The target was a TonB-like protein from Flavobacterium: MKKNLLLFIFLISSISTIAQKTIEYNGEKINSLDENNNQTGIWKLFDEKNNVLISCEFKGGKLIGDTKFYKNSMLIASFNNDDKLEIYKDSKTIICNYYRKEDNSQTLIDTKGKELDSDVIKYYAQAAEVMPMFYGGVSKLYEFIGNNFNSSGNKGKLKIQFYIDPKGFATQVEIKESTNPKLNDEAIRVMNLLPRWQPAHQGGAFVKCPYIIPITIN

The starting binder was a nanobody, numbered sequentially: QVQLVESGGGSVQAGGSLRLSCAASGQDLFILAVGWFRQAPGKEREGVAALGTLSGFTYYADSVKGRFTVSLDNAKNTVYLQMNSLKPEDTALYYCAASREPLRSGLLINNVDYWGQGTQVTVSA

In silico complex, binder last:
Amino acid sequence: MKKNLLLFIFLISSISTIAQKTIEYNGEKINSLDENNNQTGIWKLFDEKNNVLISCEFKGGKLIGDTKFYKNSMLIASFNNDDKLEIYKDSKTIICNYYRKEDNSQTLIDTKGKELDSDVIKYYAQAAEVMPMFYGGVSKLYEFIGNNFNSSGNKGKLKIQFYIDPKGFATQVEIKESTNPKLNDEAIRVMNLLPRWQPAHQGGAFVKCPYIIPITIN
Amino acid sequence: QVQLVESGGGSVQAGGSLRLSCAASGQDLFILAVGWFRQAPGKEREGVAALGTLSGFTYYADSVKGRFTVSLDNAKNTVYLQMNSLKPEDTALYYCAASREPLRSGLLINNVDYWGQGTQVTVSA
């Protein structure tokens, strides 16, 4: 009796955890959140052409192992658990760190404390500075909106502003412009139904990033 | 729509300092890069310094690195260029620039969405 009860409780918890928070993209299950909405498992970020830019792994919201940065399917940089960035350029490995200045700007410094040349920083940034993306692209975003929007015969044009947070949730939905206020509540409702997006990655971190979309209701 | 208005230009002797300011007016929450370009007589416009508004990353042309500092005051919607140890070759018309693109490859002239009118900096020997 005791064994069967413990096994039953365990199975229920495992099913709930697995079911809710994983992105299926390009034949992979990635960008997962655990039951507490912390990052878990393999995370990948892509450019608009579906090339991988960033690959990392989380456990309990914390990075484990190295973060890998790619351009044109080549590994161009790695960020390790010792907070060292290795940039692979011109058959050389450049070891550096992020350095945040007093004005909250930041740069990359080498092991001697010297700021890296801008060409090296740009080389790294081509993979490391990533925009938010609706999985499948803008056309799939409009398809989602069209499939979920009930105009009730009303027509108009809207500009809708929101943010994609570091975990990929659309937040802070606002109507910036509307030709027909009768559409506004439905627009907010539909935008709050958005599935998780690819988040932005800027300056070595996943960041909240603004987004604006024009929509036309015919 | 964003308007960018530069100030702080002027004349200075070599070795001197100037601080350029660029006040932004209007609203565009999607500005991801701000920076400074310059154009000397007979030369093409070139990037001088840039800063990512979300990342905080800064980029400098090699000719100004260690002498110039770009910064952003979000409370005043103002980007600055502190110019130290000025040289006659720094003489140019300086432009503030803003972009909705991140600094993946730096602030590229073709990615600039908003330009200021320019402010003249003249450095005499």

Every structure and effect on binding described here was computed, not measured.

The first mutant combined Leu29→Phe, Leu32→Asn and Glu101→Gly. In CDR1, Leu29 had grazed target Gln161, Tyr163 and Pro210, and Leu32 had packed on target Met131; Glu101 in CDR3 had no steady partner. Predicted binding went down relative to the starting design, which remained the reference. No reliable pose emerged to explain why.

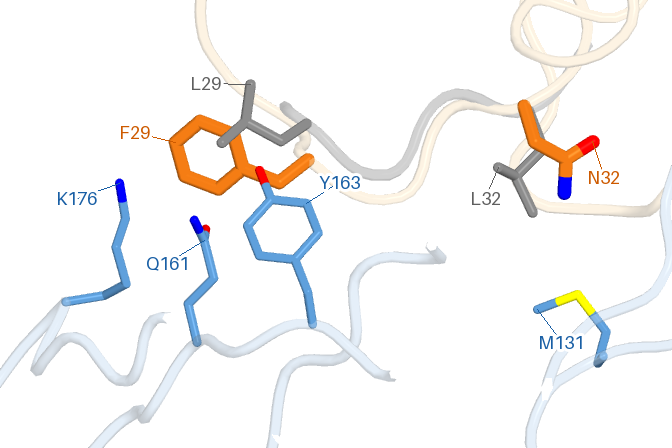
Leu29→Phe and Leu32→Asn are overlaid on the earlier pose near target Met131, Gln161 and Tyr163, with old side chains gray, new ones orange and target residues blue. Each close-up shows one of several predicted models, with close polar atoms joined by dashes; the description keeps to bonds found in a majority of the models.

Next came Ile31→Met, Phe57→Leu and Arg104→Asp. Ile31 had no steady contact, Phe57 in CDR2 lay against target Tyr98, Gln106, Thr107, Leu108, Tyr124 and Gly203, and Arg104 made a backbone hydrogen bond with target Gln126. This binder underperformed the reference in the model. Its placement was uncertain, though leucine may have covered that broad patch less well.

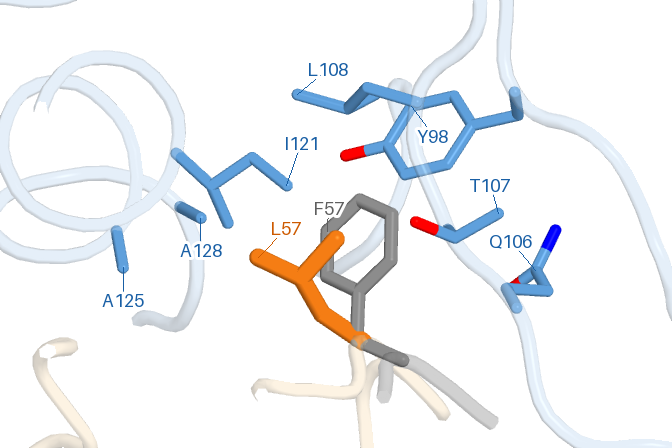
Phe57→Leu is shown with target Tyr98, Gln106 and Leu108.

Phe57→Tyr, Leu103→His, Arg104→Leu and Ser105→Trp altered that same ring and a CDR3 stretch that hydrogen-bonded to target Glu129 and Gln126 and brushed Lys122. The predicted interaction was undermined. Without a dependable pose, the cause remained open.

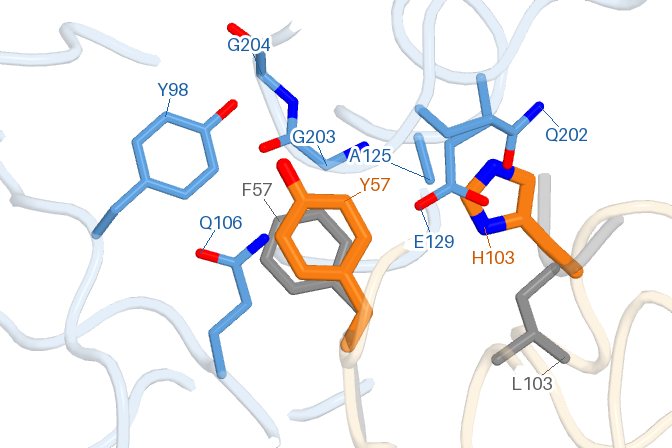
Phe57→Tyr and Leu103→His are overlaid on the earlier pose near target Tyr98 and Glu129.

Another mutant joined Phe30→Trp and Arg104→Ser to Leu32→Asn and Glu101→Gly. Phe30 had packed on target Gln161, Pro210, Tyr211 and Ile212. Predicted binding improved, and all four replacements entered the reference. Trp30 packed on target Met131 and Pro210, while Asn32 kept its Met131 contact and hydrogen-bonded to target Gln202. These contacts plausibly outweighed the loss of Arg104's backbone bond and of binder Pro102's packing on Met131.

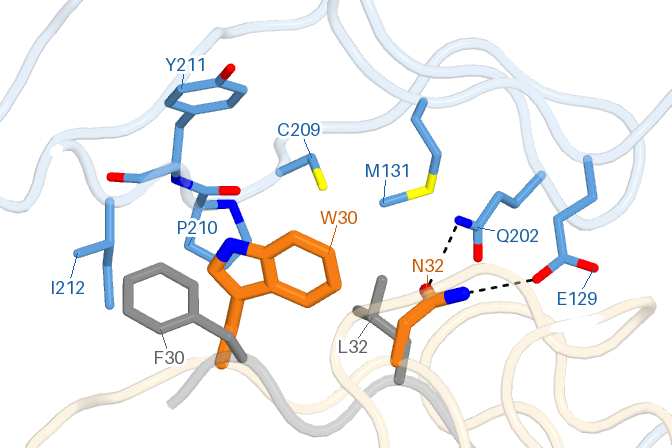
Phe30→Trp and Leu32→Asn are shown with target Met131, Gln202 and Pro210.

Asp28→Arg, Phe57→Ile and Thr58→Ile followed. Asp28 had skimmed target Ile212, Thr58 had skimmed target Gln106, and Phe57's patch now included target Ile121. The modelled binder engaged the target far less tightly than the reference. It had no convincing pose; branched isoleucine may have been a poor substitute for a flat ring.

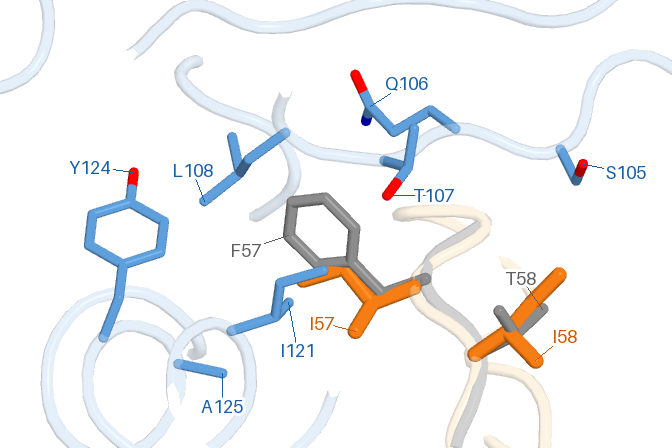
Phe57→Ile and Thr58→Ile are overlaid on the earlier pose near target Gln106, Leu108 and Ile121.

Asp28→Lys, Phe57→His and Leu103→Asn revisited two of those sites, along with the residue whose backbone bonded to target Glu129. According to the model, they greatly decreased binding. The pose was unresolved, but histidine's smaller, polar ring might have suited the largely hydrophobic patch poorly.

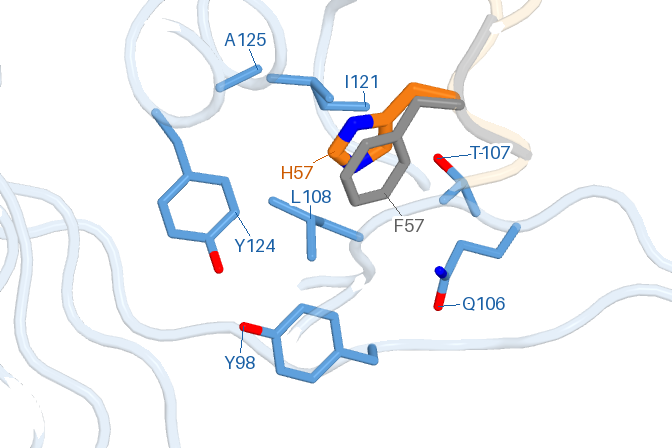
Phe57→His is overlaid on the earlier pose near target Tyr98, Leu108 and Ile121.

Asp28→Ser and Phe57→Met were then combined with Asn32→Gly and Tyr59→Arg. Asn32 had touched target Met131 and Gln202, and Tyr59 had rested on the target helix at Ile121 and Lys122. Predicted binding dropped sharply, with no settled pose. Removing both aromatic rings and putting a positive charge near Lys122 could each have contributed.

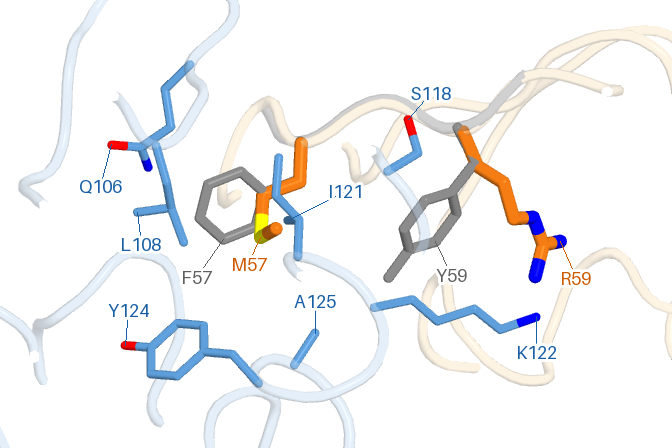
Phe57→Met and Tyr59→Arg are overlaid on the earlier pose near target Leu108, Ile121 and Lys122.

The next mutant carried Leu54→Phe, Ser55→Asn and Ser104→Asp. Leu54 had packed on target Gln202 and Cys209, Ser55 had touched Gln202 and bonded through its backbone to target Gln106, and Ser104 had only light contacts. It fell far short of the reference in the prediction. No trustworthy pose was found, though larger side chains may have crowded Gln202.

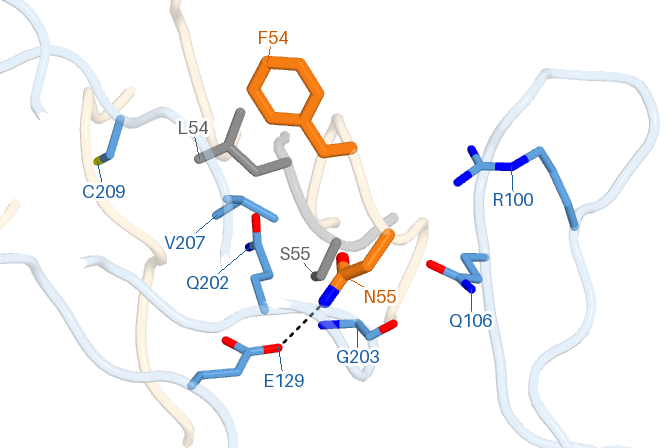
Leu54→Phe and Ser55→Asn are shown with target Gln106, Gln202 and Cys209.

Leu29→Ile, Leu54→Val and Ser55→Asp changed the same CDR2 pair, plus a leucine that grazed target Ile212. The computed interaction was severely undermined. The binder could not be placed reliably, but Asp55 might have brought a negative charge too near target Glu129.

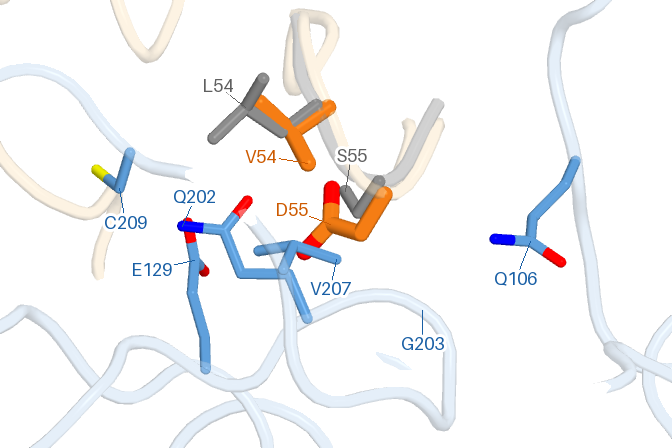
Leu54→Val and Ser55→Asp are overlaid on the earlier pose near target Glu129, Gln202 and Cys209.

Leu29→Phe returned, now with Arg100→Leu and Asn111→Gly. Arg100 had brushed target Met131, and Asn111 had no steady partner. Predicted binding improved greatly, making this the reference. Phe29 packed on target Pro214, while Leu100 and Gly111 made no steady contact. Binder Gln27 gained a backbone bond to target Lys159, and binder Ser55 and Phe57 reached target Glu129, although Asn32 lost its hydrogen bond. Since Phe29 had also appeared in a losing mutant, any benefit probably depended on its surroundings, perhaps including a reshaped CDR3.

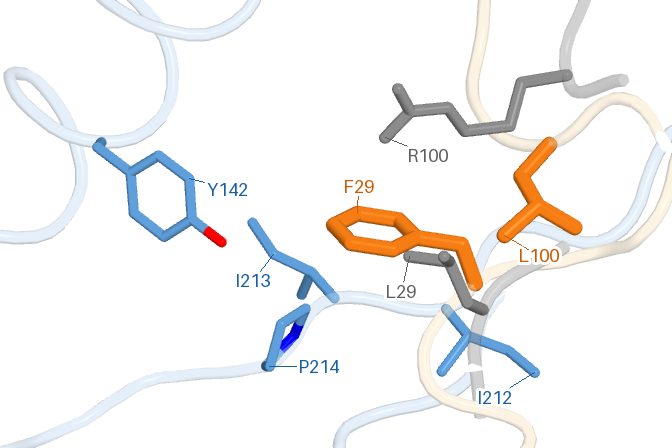
Leu29→Phe and Arg100→Leu are shown near target Ile212 and Pro214, with the old binder laid onto the new pose.

Gly26→Asn, Gly101→Asp, Pro102→Glu and Asn110→Phe came next. Gly26 had no steady partner and Gly101 grazed target Met131, while Pro102 packed on target Val138 and Tyr211, and Asn110 bonded to the backbone of target Gln126. The modelled binder engaged far less tightly than the reference. Glu102 touched Met131 but sat near target Glu48, suggesting repulsion, and Phe110 traded the hydrogen bond for packing on target Lys122.

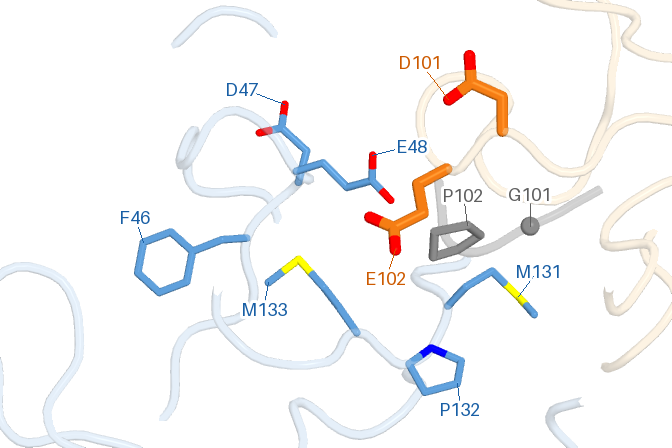
Gly101→Asp and Pro102→Glu are shown near target Glu48 and Met131, with the old binder laid onto the new pose.

Phe29→Val, Thr58→Tyr and Asn110→Gln replaced residues that packed on target Pro214, bonded to the backbone of target Gln106, and bonded to that of target Gln126, respectively. According to the model, binding decreased greatly. The pose shifted, and Tyr58 gained hydrogen bonds to target Lys101 and Glu115, but Val29 made only glancing contacts and Gln110 no steady ones. Tyrosine's new contacts apparently could not offset the losses elsewhere.

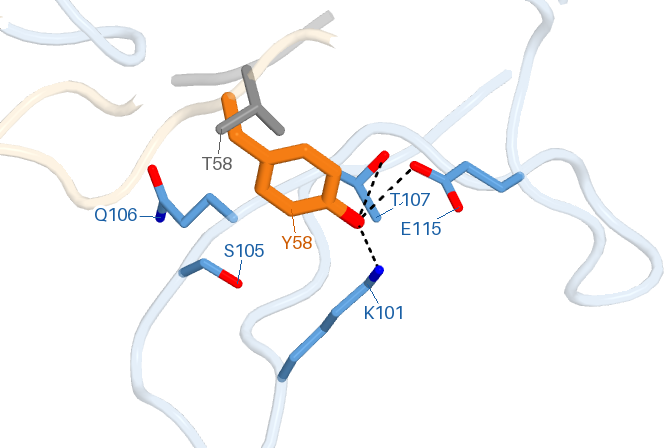
Thr58→Tyr is shown with target Lys101, Gln106 and Glu115.

Another mutant combined Trp30→Val, Asn32→Ser, Ser55→Leu and Pro102→Ile. The old residues had touched target Pro210, Met131, Glu129 and Tyr211, respectively, among others. Predicted binding went far down, leaving no credible pose. Leucine could not replace serine's hydroxyl as a partner for Glu129, and valine offered much less surface than tryptophan, so either may have mattered.

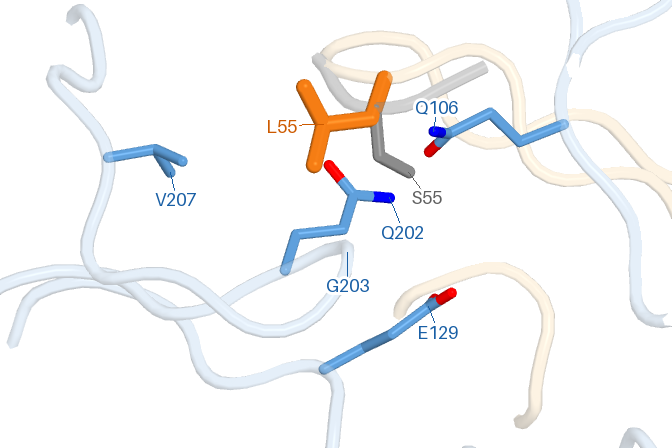
Ser55→Leu is shown with target Gln106, Glu129 and Gln202.

Phe29→Trp, Ser104→Lys and Asn110→Thr revisited the contacts with target Pro214 and Gln126, along with a serine that skimmed Gln126 and target Met131. This binder underperformed the reference in the prediction. Trp29 spread across target Ile212, Ile213 and Pro214, Lys104 merely brushed Met131, and Thr110 lost contact. The missing bond to Gln126 may have cost more than the larger ring supplied.

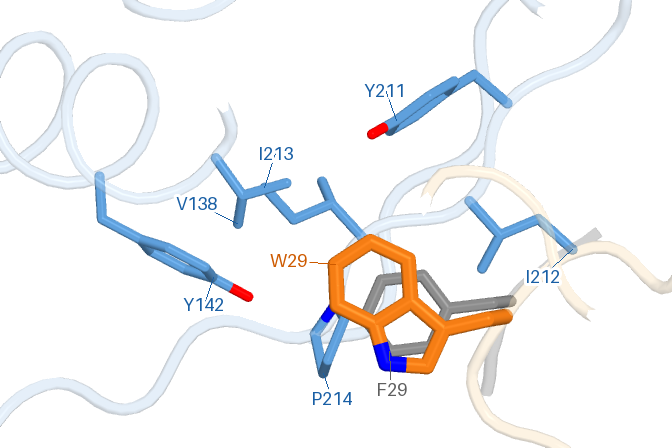
Phe29→Trp is shown with target Ile212, Ile213 and Pro214.

Phe29→Asn, Leu54→Val and Gly106→Ala followed. Phe29 had rested on target Pro214, Leu54 on target Gln202, Cys209 and Pro210, and Gly106 lightly on target Ala125 and Gln126. The predicted interaction was reinforced, and this became the reference. Asn29 hydrogen-bonded to the backbone of target Ile212, Val54 retained only Pro210, and Ala106 had no steady contact. A polar bond to the target strand may have served better than ring packing, though no replacement was isolated. Val54's success here suggested that it alone had not caused the earlier loss.

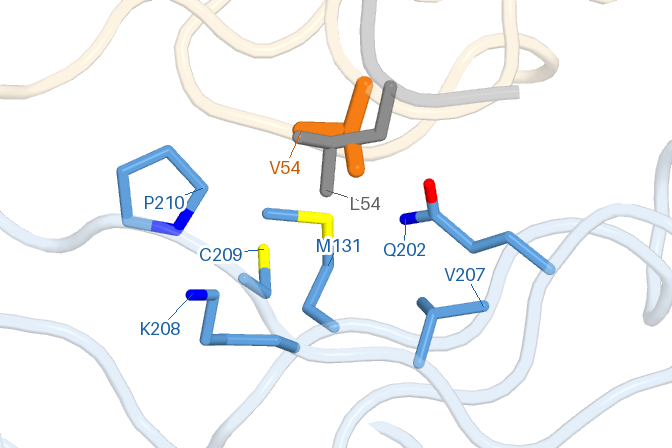
Leu54→Val is shown with target Gln202, Cys209 and Pro210.

Then came Asp28→Ile, Asn32→Gln, Leu103→Gly and Leu107→Pro. Asp28 now formed a salt bridge with target Lys159 and packed on Pro214, while the others packed on target Met131, Glu129 and Lys122, respectively. Predicted binding worsened greatly. The pose shifted, all four contacts faded, and binder Gln27 and Asn29 lost their hydrogen bonds, suggesting that CDR1 and CDR3 had loosened together.

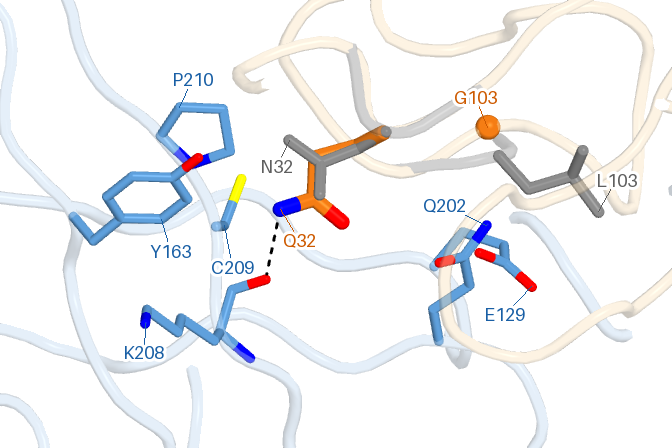
Asn32→Gln and Leu103→Gly are shown near target Glu129 and Gln202, with the old binder laid onto the new pose.

Asp28→Val, Trp30→Phe and Gly56→Gln altered that salt-bridging residue, the ring on target Pro210 and Ile212, and a glycine backbone-paired with target Gln106. The modelled binder engaged less tightly than the reference. Gln56 kept the pairing and added packing on target Asn104 and Ser105, but Val28 lost contact and Phe30 held only Ile212. Binder Gln27 and Asn29 switched to target Glu177 and Gln161, which apparently did not compensate.

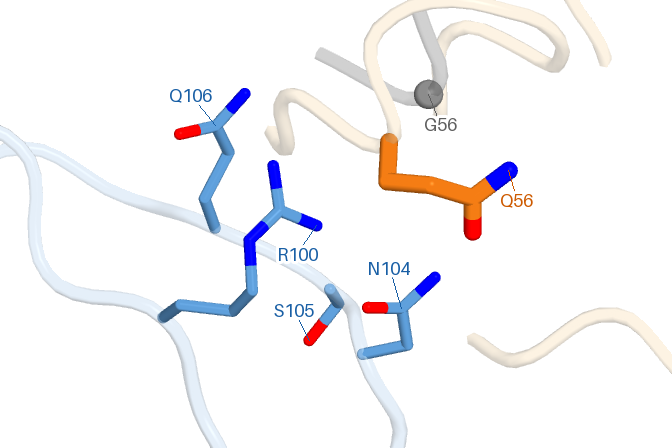
Gly56→Gln is shown with target Asn104, Ser105 and Gln106.

The best design was therefore the mutant that introduced Asn29, Val54 and Ala106, retaining Trp30, Asn32, Leu100, Gly101, Ser104 and Gly111 from earlier references. It had a confidently modelled interface and was predicted to bind far better than the start: QVQLVESGGGSVQAGGSLRLSCAASGQDNWINAVGWFRQAPGKEREGVAALGTVSGFTYYADSVKGRFTVSLDNAKNTVYLQMNSLKPEDTALYYCAASLGPLSSALLINGVDYWGQGTQVTVSA

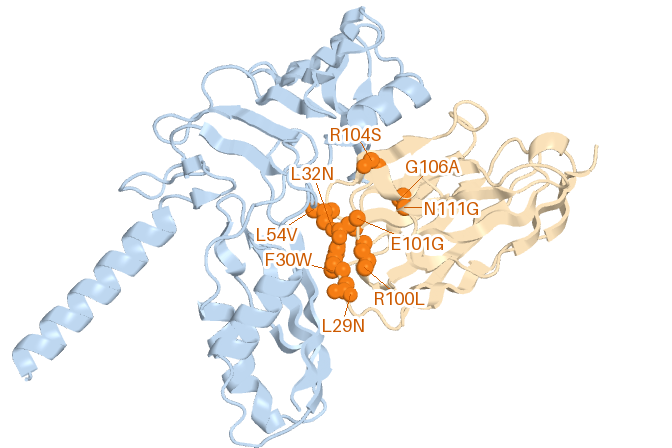
The whole final complex is shown with the target pale blue, the binder pale orange and side chains that differ from the start as orange spheres.

The predictions favored a CDR2 that paired its backbone with target Gln106 through binder Gly56 and Thr58, with a small hydroxyl side chain at 55 for target Glu129 and a modest aliphatic one at 54 for Pro210. They favored phenylalanine at 57, against target Tyr98, Leu108 and Ile121: every mutant replacing it lost, though always alongside other changes.

In CDR1, they favored an acid at 28 for target Lys159, asparagine at 29 for the Ile212 backbone, tryptophan at 30 over Pro210 and Ile212, and asparagine at 32 against Met131. In CDR3, they favored Pro102, Leu103 and Leu107 packing on target Met131, Glu129 and Lys122, with Asn110 retained. What they disfavored, as far as combined replacements could show, was acid at binder positions 55, 102 or 104, extra bulk at 54 and 55, and added packing that came at the expense of existing hydrogen bonds or the salt bridge.